# A nanobody against a bacterial four-helix bundle protein

Target, a bacterial four-helix bundle protein (possibly one domain of it): MMDEKDNLIVAKSYQFALMIIELYKFLSDNKREYVLSKQLLRSGTSIGANVDEAQAAISKKDFVSKMSIASKEARESKYWLLLLKDSGYIDNNKSKVKVLLHEIDSIIKILTSIVKTGQNNGK

Starting nanobody, numbered sequentially rather than by an antibody scheme: QVQLVESGGGLVQAGGSLRLSCAASGYTSSIHIAGWFRQAPGKEREGVAAMYWATGSALYADSVKGRFTISRDKGKNTVYLQMDSLKPEDTATYYCAAVLKGPGGQISLHWGQGTQVTVSS

Folding the sequences together gives this model.
């Protein structure tokens, strides 16, 4: 049975991926921005992909490895989001942008905790 | 060239059901995520349901949980949305979307042209 943090990160990483797909469409259609937003699309959808693969992990080491990759992708996604915000492509006043920034911070915290717990408990 | 073709939309009474289909063709990459988005007039497009293609793991918007089911047929490269207990609030144009992942991590997003779903009171 998945533990509560595992269930939470599965849901959050999926929701984040959907929001990134929506943001990519907005940036490409309305801002003609394709470079930073494509990087964000790749990294942002990869978080959940690695979390999903971890649910079928064959060992504790494999699980921690997949979650560590998800954590790396989450930090990269935050970097692209901040660049898009600070370069003026996304509007700080839009509620969806605030939600995305809050969610990526939450995702990073959860993944950091999962990886730390996995490293302490297993080989 | 990649094509996503939706079908199954229409007019239905509240409480009714519809099944949407989205067939993908013309791709040389693998499907990474496939899903459904919807857009009502005057509103922003929103995610409804999505699925990681390899595992079949699904996620739903809170507003449709328990009423909508996303599924796939890998042999037909088709994603479905079964919509039960439809409400007038579900009235929207429904779009199929696919994120493709190629060799070397190349990524692309493709949209269908949309199918109208209208739920009358």
């Amino acid at each position: 049975m998945m533990d509560e943090k595992d269930n939470l990160i599965v849901a959050k990483s999926y929701q984040f991926a959907l929001m990134i797909i929506e943001l990519y469409k907005f940036l490409s259609d309305n801002k003609r921005e394709y470079v930073l937003s494509k990087q964000l699309l790749r990294s942002g959808t990869s978080i959940g992909a690695n979390v999903d693969e971890a649910q079928a992990a064959i060992s504790k080491k494999d699980f921690v490895s997949k979650m560590s990759i998800a954590s790396k992708e989450a930090r990269e996604s935050k970097y692209w989001l901040l660049l898009l915000k600070d370069s003026g492509y996304i509007d700080n006043n839009k509620s969806k942008v605030k939600v995305l920034l809050h969610e990526i911070d939450s995702i990073i915290k959860i993944l950091t905790s999962i990886v730390k717990t996995g490293q302490n408990n297993g080989k | 060239q990649v094509q996503l073709v939706e079908s199954g939309g229409g007019l239905v009474q509240a409480g009714g059901s519809l099944r949407l289909s989205c067939a993908a063709s013309g791709y040389t990459s693998s499907i990474h995520i496939a899903g459904w988005f919807r857009q009502a007039p005057g509103k922003e497009r929103e995610g409804v349901a999505a699925m990681y293609w390899a595992t079949g793991s699904a996620l739903y918007a809170d507003s449709v949980k328990g009423r909508f089911t996303i599924s796939r047929d890998k042999g037909k490269n088709t994603v479905y949305l079964q919509m039960d207990s439809l409400k007038p609030e579900d009235t929207a144009t429904y779009y199929c979307a696919a994120v493709l992942k190629g060799p070397g991590g190349q990524i692309s997003l493709h949209w269908g042209q949309g199918t109208q779903v209208t739920v009358s009171s």

All structures, and all gains and losses in binding described here, are computational estimates rather than measurements.

## The binder's CDR loops

The first candidate, with leucine in place of Tyr52 in CDR2 and methionine in place of Val99 in CDR3, shows a large loss in predicted affinity. The starting design remains the baseline. Its Tyr52 lies against target Tyr14, Gly48, Ala49 and Asp52 and hydrogen-bonds to the target's Thr45 backbone, while Val99 meets target Ile21. The candidate cannot be placed reliably on the target, and either substitution could be responsible.

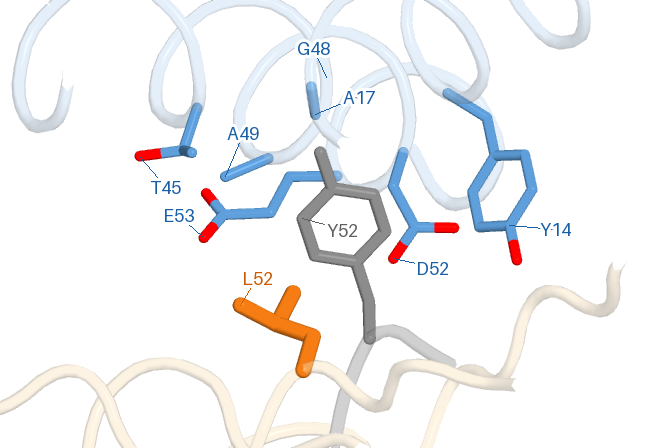
Leucine in place of Tyr52 near target Tyr14, Gly48, Ala49 and Asp52, with the old side chain gray, the new one orange and target residues blue. Each close-up shows one of several predicted models, with close polar atoms joined by dashes; the text counts only contacts that most of the models share.

Per the model, serine in place of His32 in CDR1 moves binding downward from the baseline. Histidine only grazes target Thr45 and Ala49, and the smaller serine keeps no stable contact. Even this light touch may be useful.

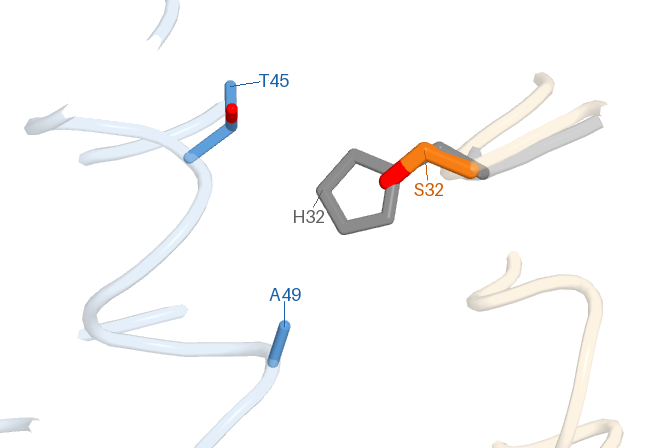
Serine in place of His32, with target Thr45 and Ala49.

Introduced alone, valine in place of Tyr52 is predicted to impair binding severely, leaving no dependable model of the complex. Glycine and alanine leave a shallow patch on a helix, and a broad ring probably covers target Gly48 and Ala49 in a way that short, branched valine cannot.

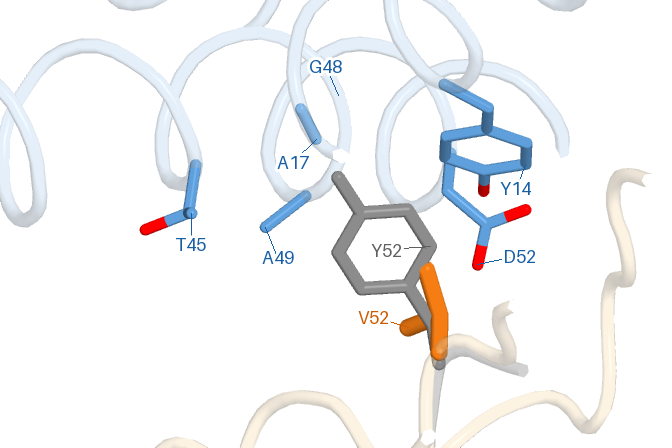
Valine in place of Tyr52, with target Tyr14, Gly48, Ala49 and Asp52.

In CDR3, glycine in place of Ile107 with phenylalanine in place of Leu109 brings a large computed loss in affinity. In the baseline, Ile107 rests on target Arg42 and Leu109 on target Ile21 and Tyr24. The candidate's position is uncertain. Glycine removes a hydrophobic side chain and phenylalanine may crowd its site, but the effects cannot be separated.

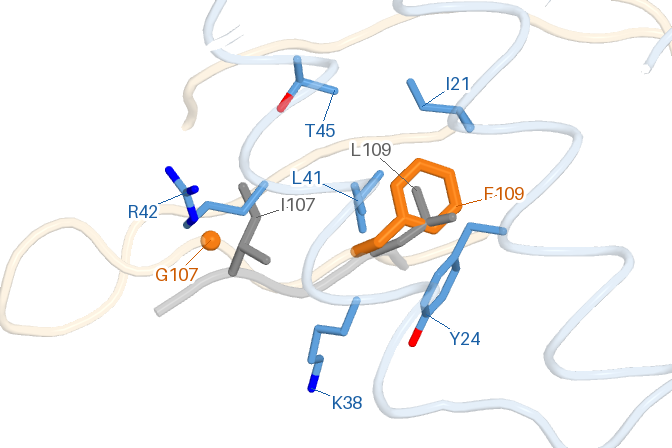
Glycine in place of Ile107 and phenylalanine in place of Leu109, overlaid on the earlier design's pose, with target Ile21, Tyr24 and Arg42.

## CDR1 and CDR2 along the target's helices

With tyrosine in place of His32 and tryptophan in place of Tyr52, modelled binding falls far below the baseline, and no trustworthy arrangement emerges. Both substitutions enlarge rings near target Thr45 and Ala49, so crowding is conceivable, but this pair says little about either residue alone.

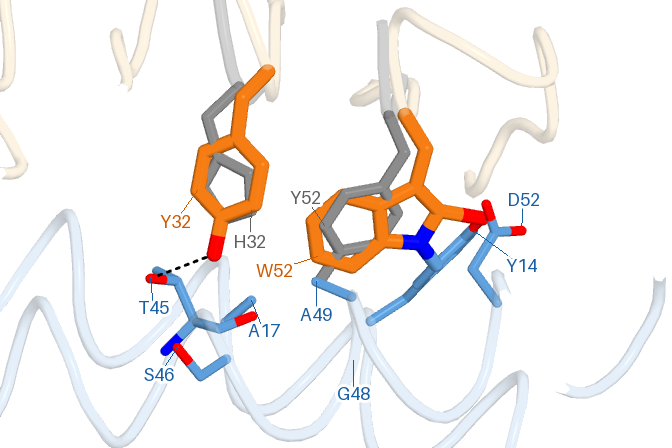
Tyrosine in place of His32 and tryptophan in place of Tyr52, with target Thr45, Gly48, Ala49 and Asp52.

Valine in place of Tyr52, now joined by lysine in place of Thr55 in CDR2, is expected to weaken binding greatly. The baseline's Thr55 touches and hydrogen-bonds to target Asp52, whereas the candidate has no reliable placement. Valine already causes such a loss alone, so the lysine cannot be judged.

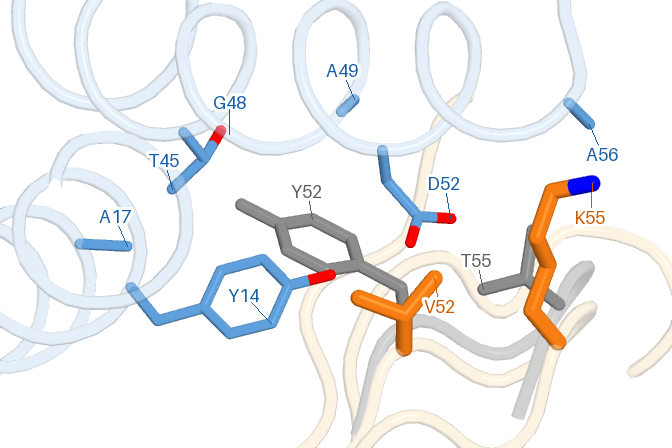
Valine in place of Tyr52 and lysine in place of Thr55, with target Gly48, Ala49, Asp52 and Ala56.

The candidate with isoleucine in place of His32 and threonine in place of Ala58 in CDR2 loses predicted affinity. Residue 32 still brushes target Ala49 but no longer Thr45, and residue 58 brushes target Tyr14 as before. The lost Thr45 contact echoes the serine result, though threonine may also contribute.

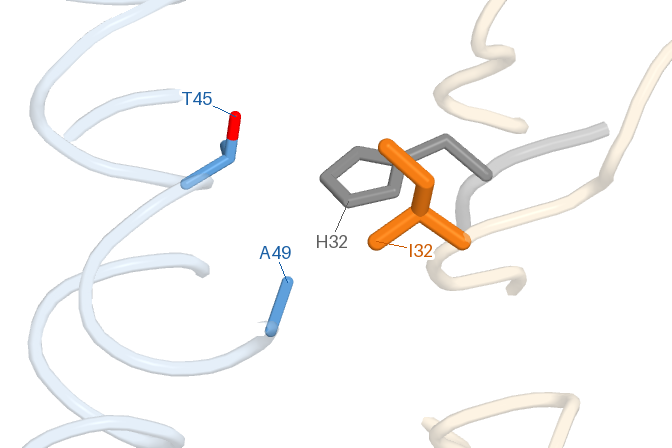
Isoleucine in place of His32, with target Thr45 and Ala49.

After aspartate in place of Tyr52 and glycine in place of Leu59, both in CDR2, computed binding drops steeply and the binder's position becomes uncertain. Leu59 had covered target Tyr14 and Gln15, and glycine has no side chain to do so. Aspartate removes the ring and could bring negative charge near the target's own Asp52. Either may be costly.

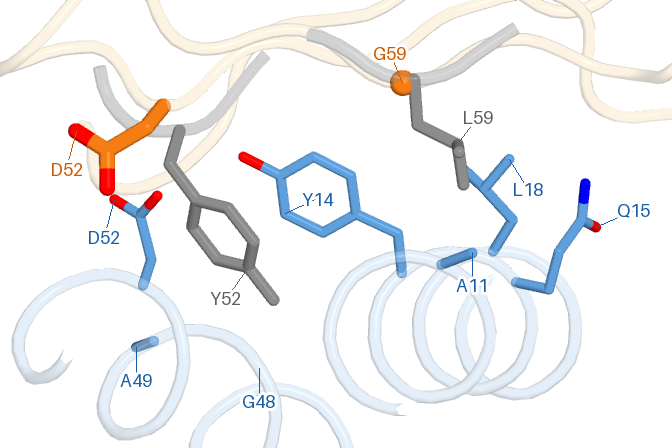
Aspartate in place of Tyr52 and glycine in place of Leu59, overlaid on the earlier design's pose, with target Tyr14, Gln15 and Asp52.

Introducing asparagine in place of His32 and threonine in place of Ile33 in CDR1 sharply impairs predicted binding, with no credible complex to inspect. In the baseline, Ile33 sits against target Thr45 and His32 skims it. Smaller polar residues may cover that spot poorly, although neither is tested alone.

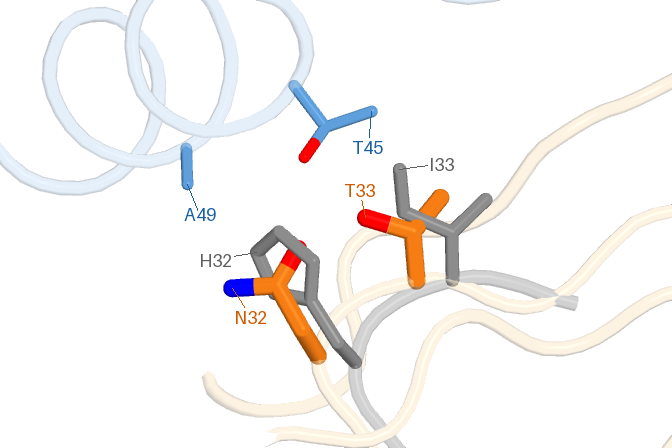
Asparagine in place of His32 and threonine in place of Ile33, with target Thr45 and Ala49.

## CDR3 and the flanks of CDR2

Arginine in place of Ala54 in CDR2, with valine in place of Ile107, gives a gain in predicted affinity. Alanine had no lasting contact, but the long, positive arginine forms a salt bridge with target Glu53. Valine keeps the contact with target Arg42 and adds hydrophobic Leu41. Either could explain the gain, and both enter the new baseline.

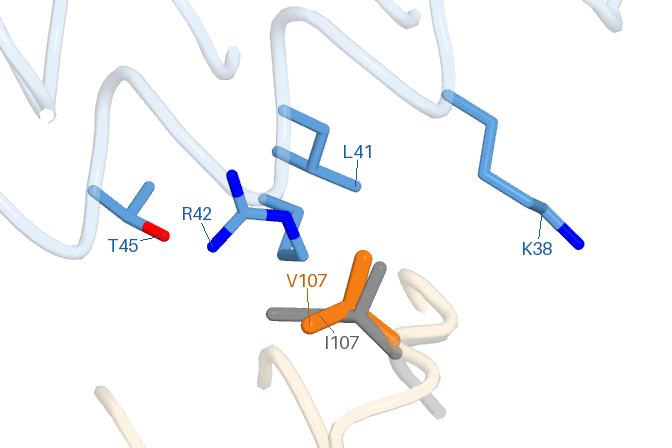
Valine in place of Ile107, with target Leu41 and Arg42.

Per the model, proline in place of Lys101 in CDR3 sends binding far below this baseline. Lysine only skims target Ser46, and proline has no consistent contact. So small a change does not explain the loss; proline's constrained backbone may distort the loop.

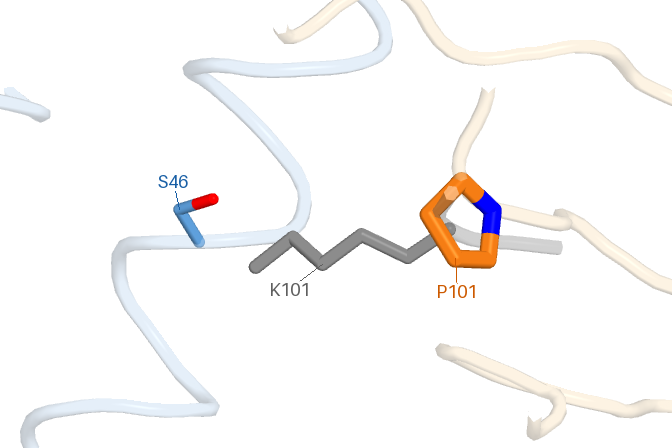
Proline in place of Lys101, with target Ser46.

Histidine in place of Ala58 with isoleucine in place of Val99 is predicted to impair binding. Isoleucine reaches target Leu41 as well as Ile21, while residue 58 loses its faint contact with target Tyr14. Elsewhere, binder Leu59 gains a backbone hydrogen bond to Tyr14, but binder His32 and Tyr52 lose their bonds to the target's Thr45 backbone, and binder Ala50 leaves target Leu18. The added bulk may shift the binder, costing more than it gains.

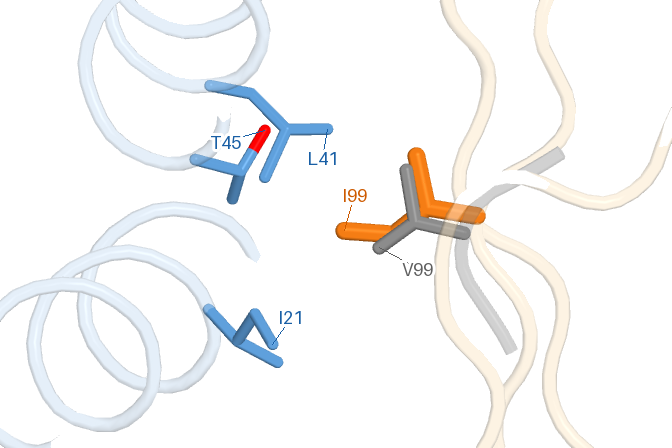
Isoleucine in place of Val99, with target Ile21, Leu41 and Thr45.

Phenylalanine in place of Leu100 and threonine in place of Val107, both in CDR3, register a computed loss in affinity. Neither residue at 100 holds a contact with the target. Threonine keeps target Arg42 but loses Leu41, and binder His32 stops packing against target Thr45. Threonine resembles valine in shape, so its hydroxyl may be unwelcome beside leucine, though phenylalanine could act indirectly.

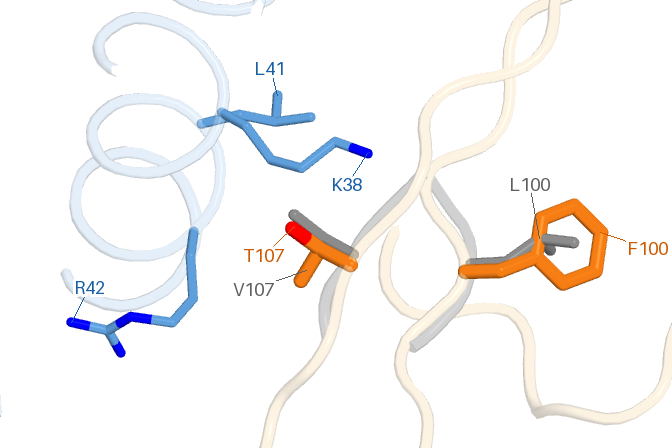
Phenylalanine in place of Leu100 and threonine in place of Val107, with target Lys38, Leu41 and Arg42.

## CDR2 around the target's Asp52

With tryptophan alone in place of Tyr52, modelled binding moves upward, and this becomes the baseline. Tryptophan keeps target Gly48, Ala49 and Asp52 and now presses against Ala17 and Thr45, giving up Tyr14 and tyrosine's hydrogen bonds to the Thr45 and Ala49 backbones. Binder Ala50 moves from target Leu18 to Tyr14. Ala50 and Leu59 gain backbone hydrogen bonds to Tyr14, while binder Ser57 loses its own and His32 loses its bond to Thr45.

Broader ring coverage apparently outweighs the lost bonds. The earlier tryptophan candidate also carried Tyr32 and lacked Arg54 and Val107, so context probably accounts for its predicted loss.

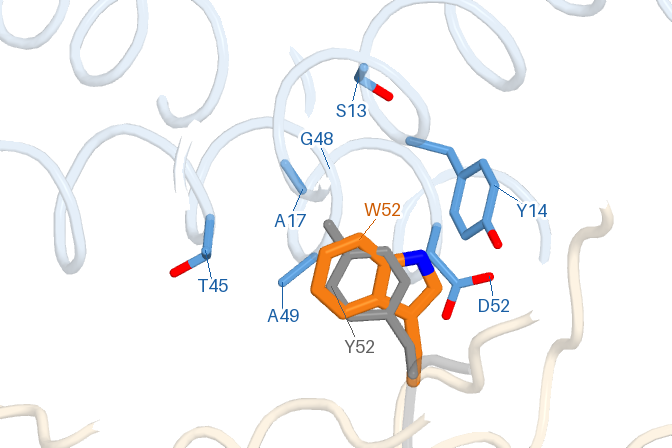
Tryptophan in place of Tyr52, with target Ala17, Thr45, Gly48, Ala49 and Asp52.

Restoring tyrosine in place of Trp52, along with lysine in place of Arg54, is expected to weaken binding. Lysine preserves the salt bridge to target Glu53, but tyrosine gives up target Ala17 and Thr45, even as binder His32 regains its bond to the Thr45 backbone. This fits a preference for the larger ring, without clearing lysine.

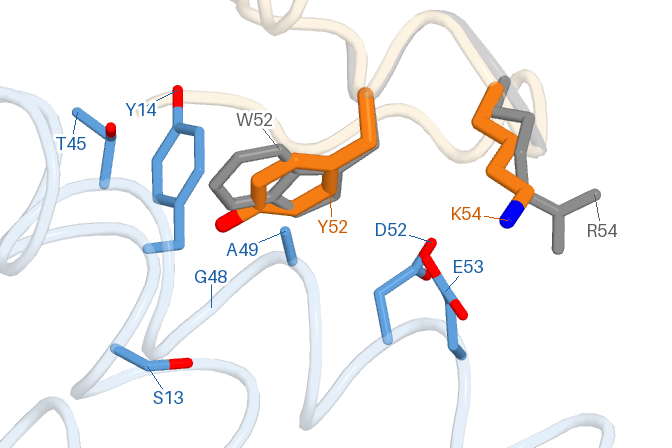
Tyrosine in place of Trp52 and lysine in place of Arg54, with target Thr45, Gly48, Ala49, Asp52 and Glu53.

Arginine in place of Thr55, with glutamate in place of Gly105 in CDR3, yields a predicted gain in affinity, and both are kept. Threonine engaged only target Asp52. Arginine forms a salt bridge with that residue, hydrogen-bonds to its backbone and extends across Glu53 and Ala56. Glutamate, like glycine, merely grazes target Arg42, and framework Arg45 of the binder newly touches target Glu22. The contacts point to the new arginine, but it is not tested alone.

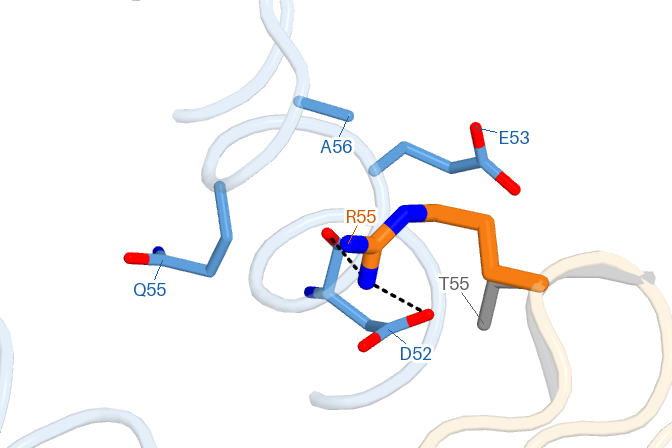
Arginine in place of Thr55, with target Asp52, Glu53 and Ala56.

## The whole interface

This last candidate is the best overall. It carries Trp52, Arg54, Arg55, Glu105 and Val107, has a confidently modelled interface, and is predicted to bind far better than the start.

Final sequence: QVQLVESGGGLVQAGGSLRLSCAASGYTSSIHIAGWFRQAPGKEREGVAAMWWRRGSALYADSVKGRFTISRDKGKNTVYLQMDSLKPEDTATYYCAAVLKGPGEQVSLHWGQGTQVTVSS

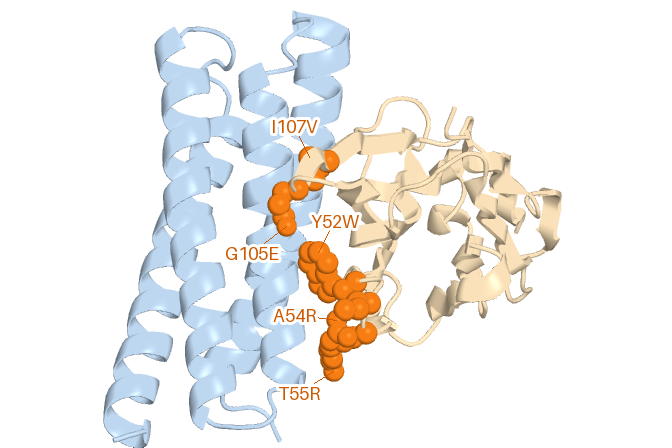
The final complex, with the target pale blue, the binder pale orange and side chains that differ from the start as orange spheres.

The predictions favor a large aromatic at binder position 52, preferably tryptophan, over target Ala17, Thr45, Gly48 and Ala49. Beside it, they favor long, positive side chains at 54 and 55, facing target Glu53 and Asp52. They also favor histidine at 32 against target Thr45, and a compact hydrophobic residue at 107 against target Leu41 and Arg42. The evidence for 54, 55 and 107 comes from paired substitutions.

The modelled interface also rests on binder Phe37, Val99, Leu109 and Trp111 around target Ile21, binder Ala50 and Leu59 at target Tyr14, and a salt bridge from binder Glu44 to target Lys96. These are retained features, not individually tested ones.

The predictions argue against small or non-aromatic residues at 52, replacing His32, and proline at 101. Less certainly, they discourage extra bulk at 58, 99 or 109, and glycine or polar residues in the hydrophobic positions 33, 59 and 107.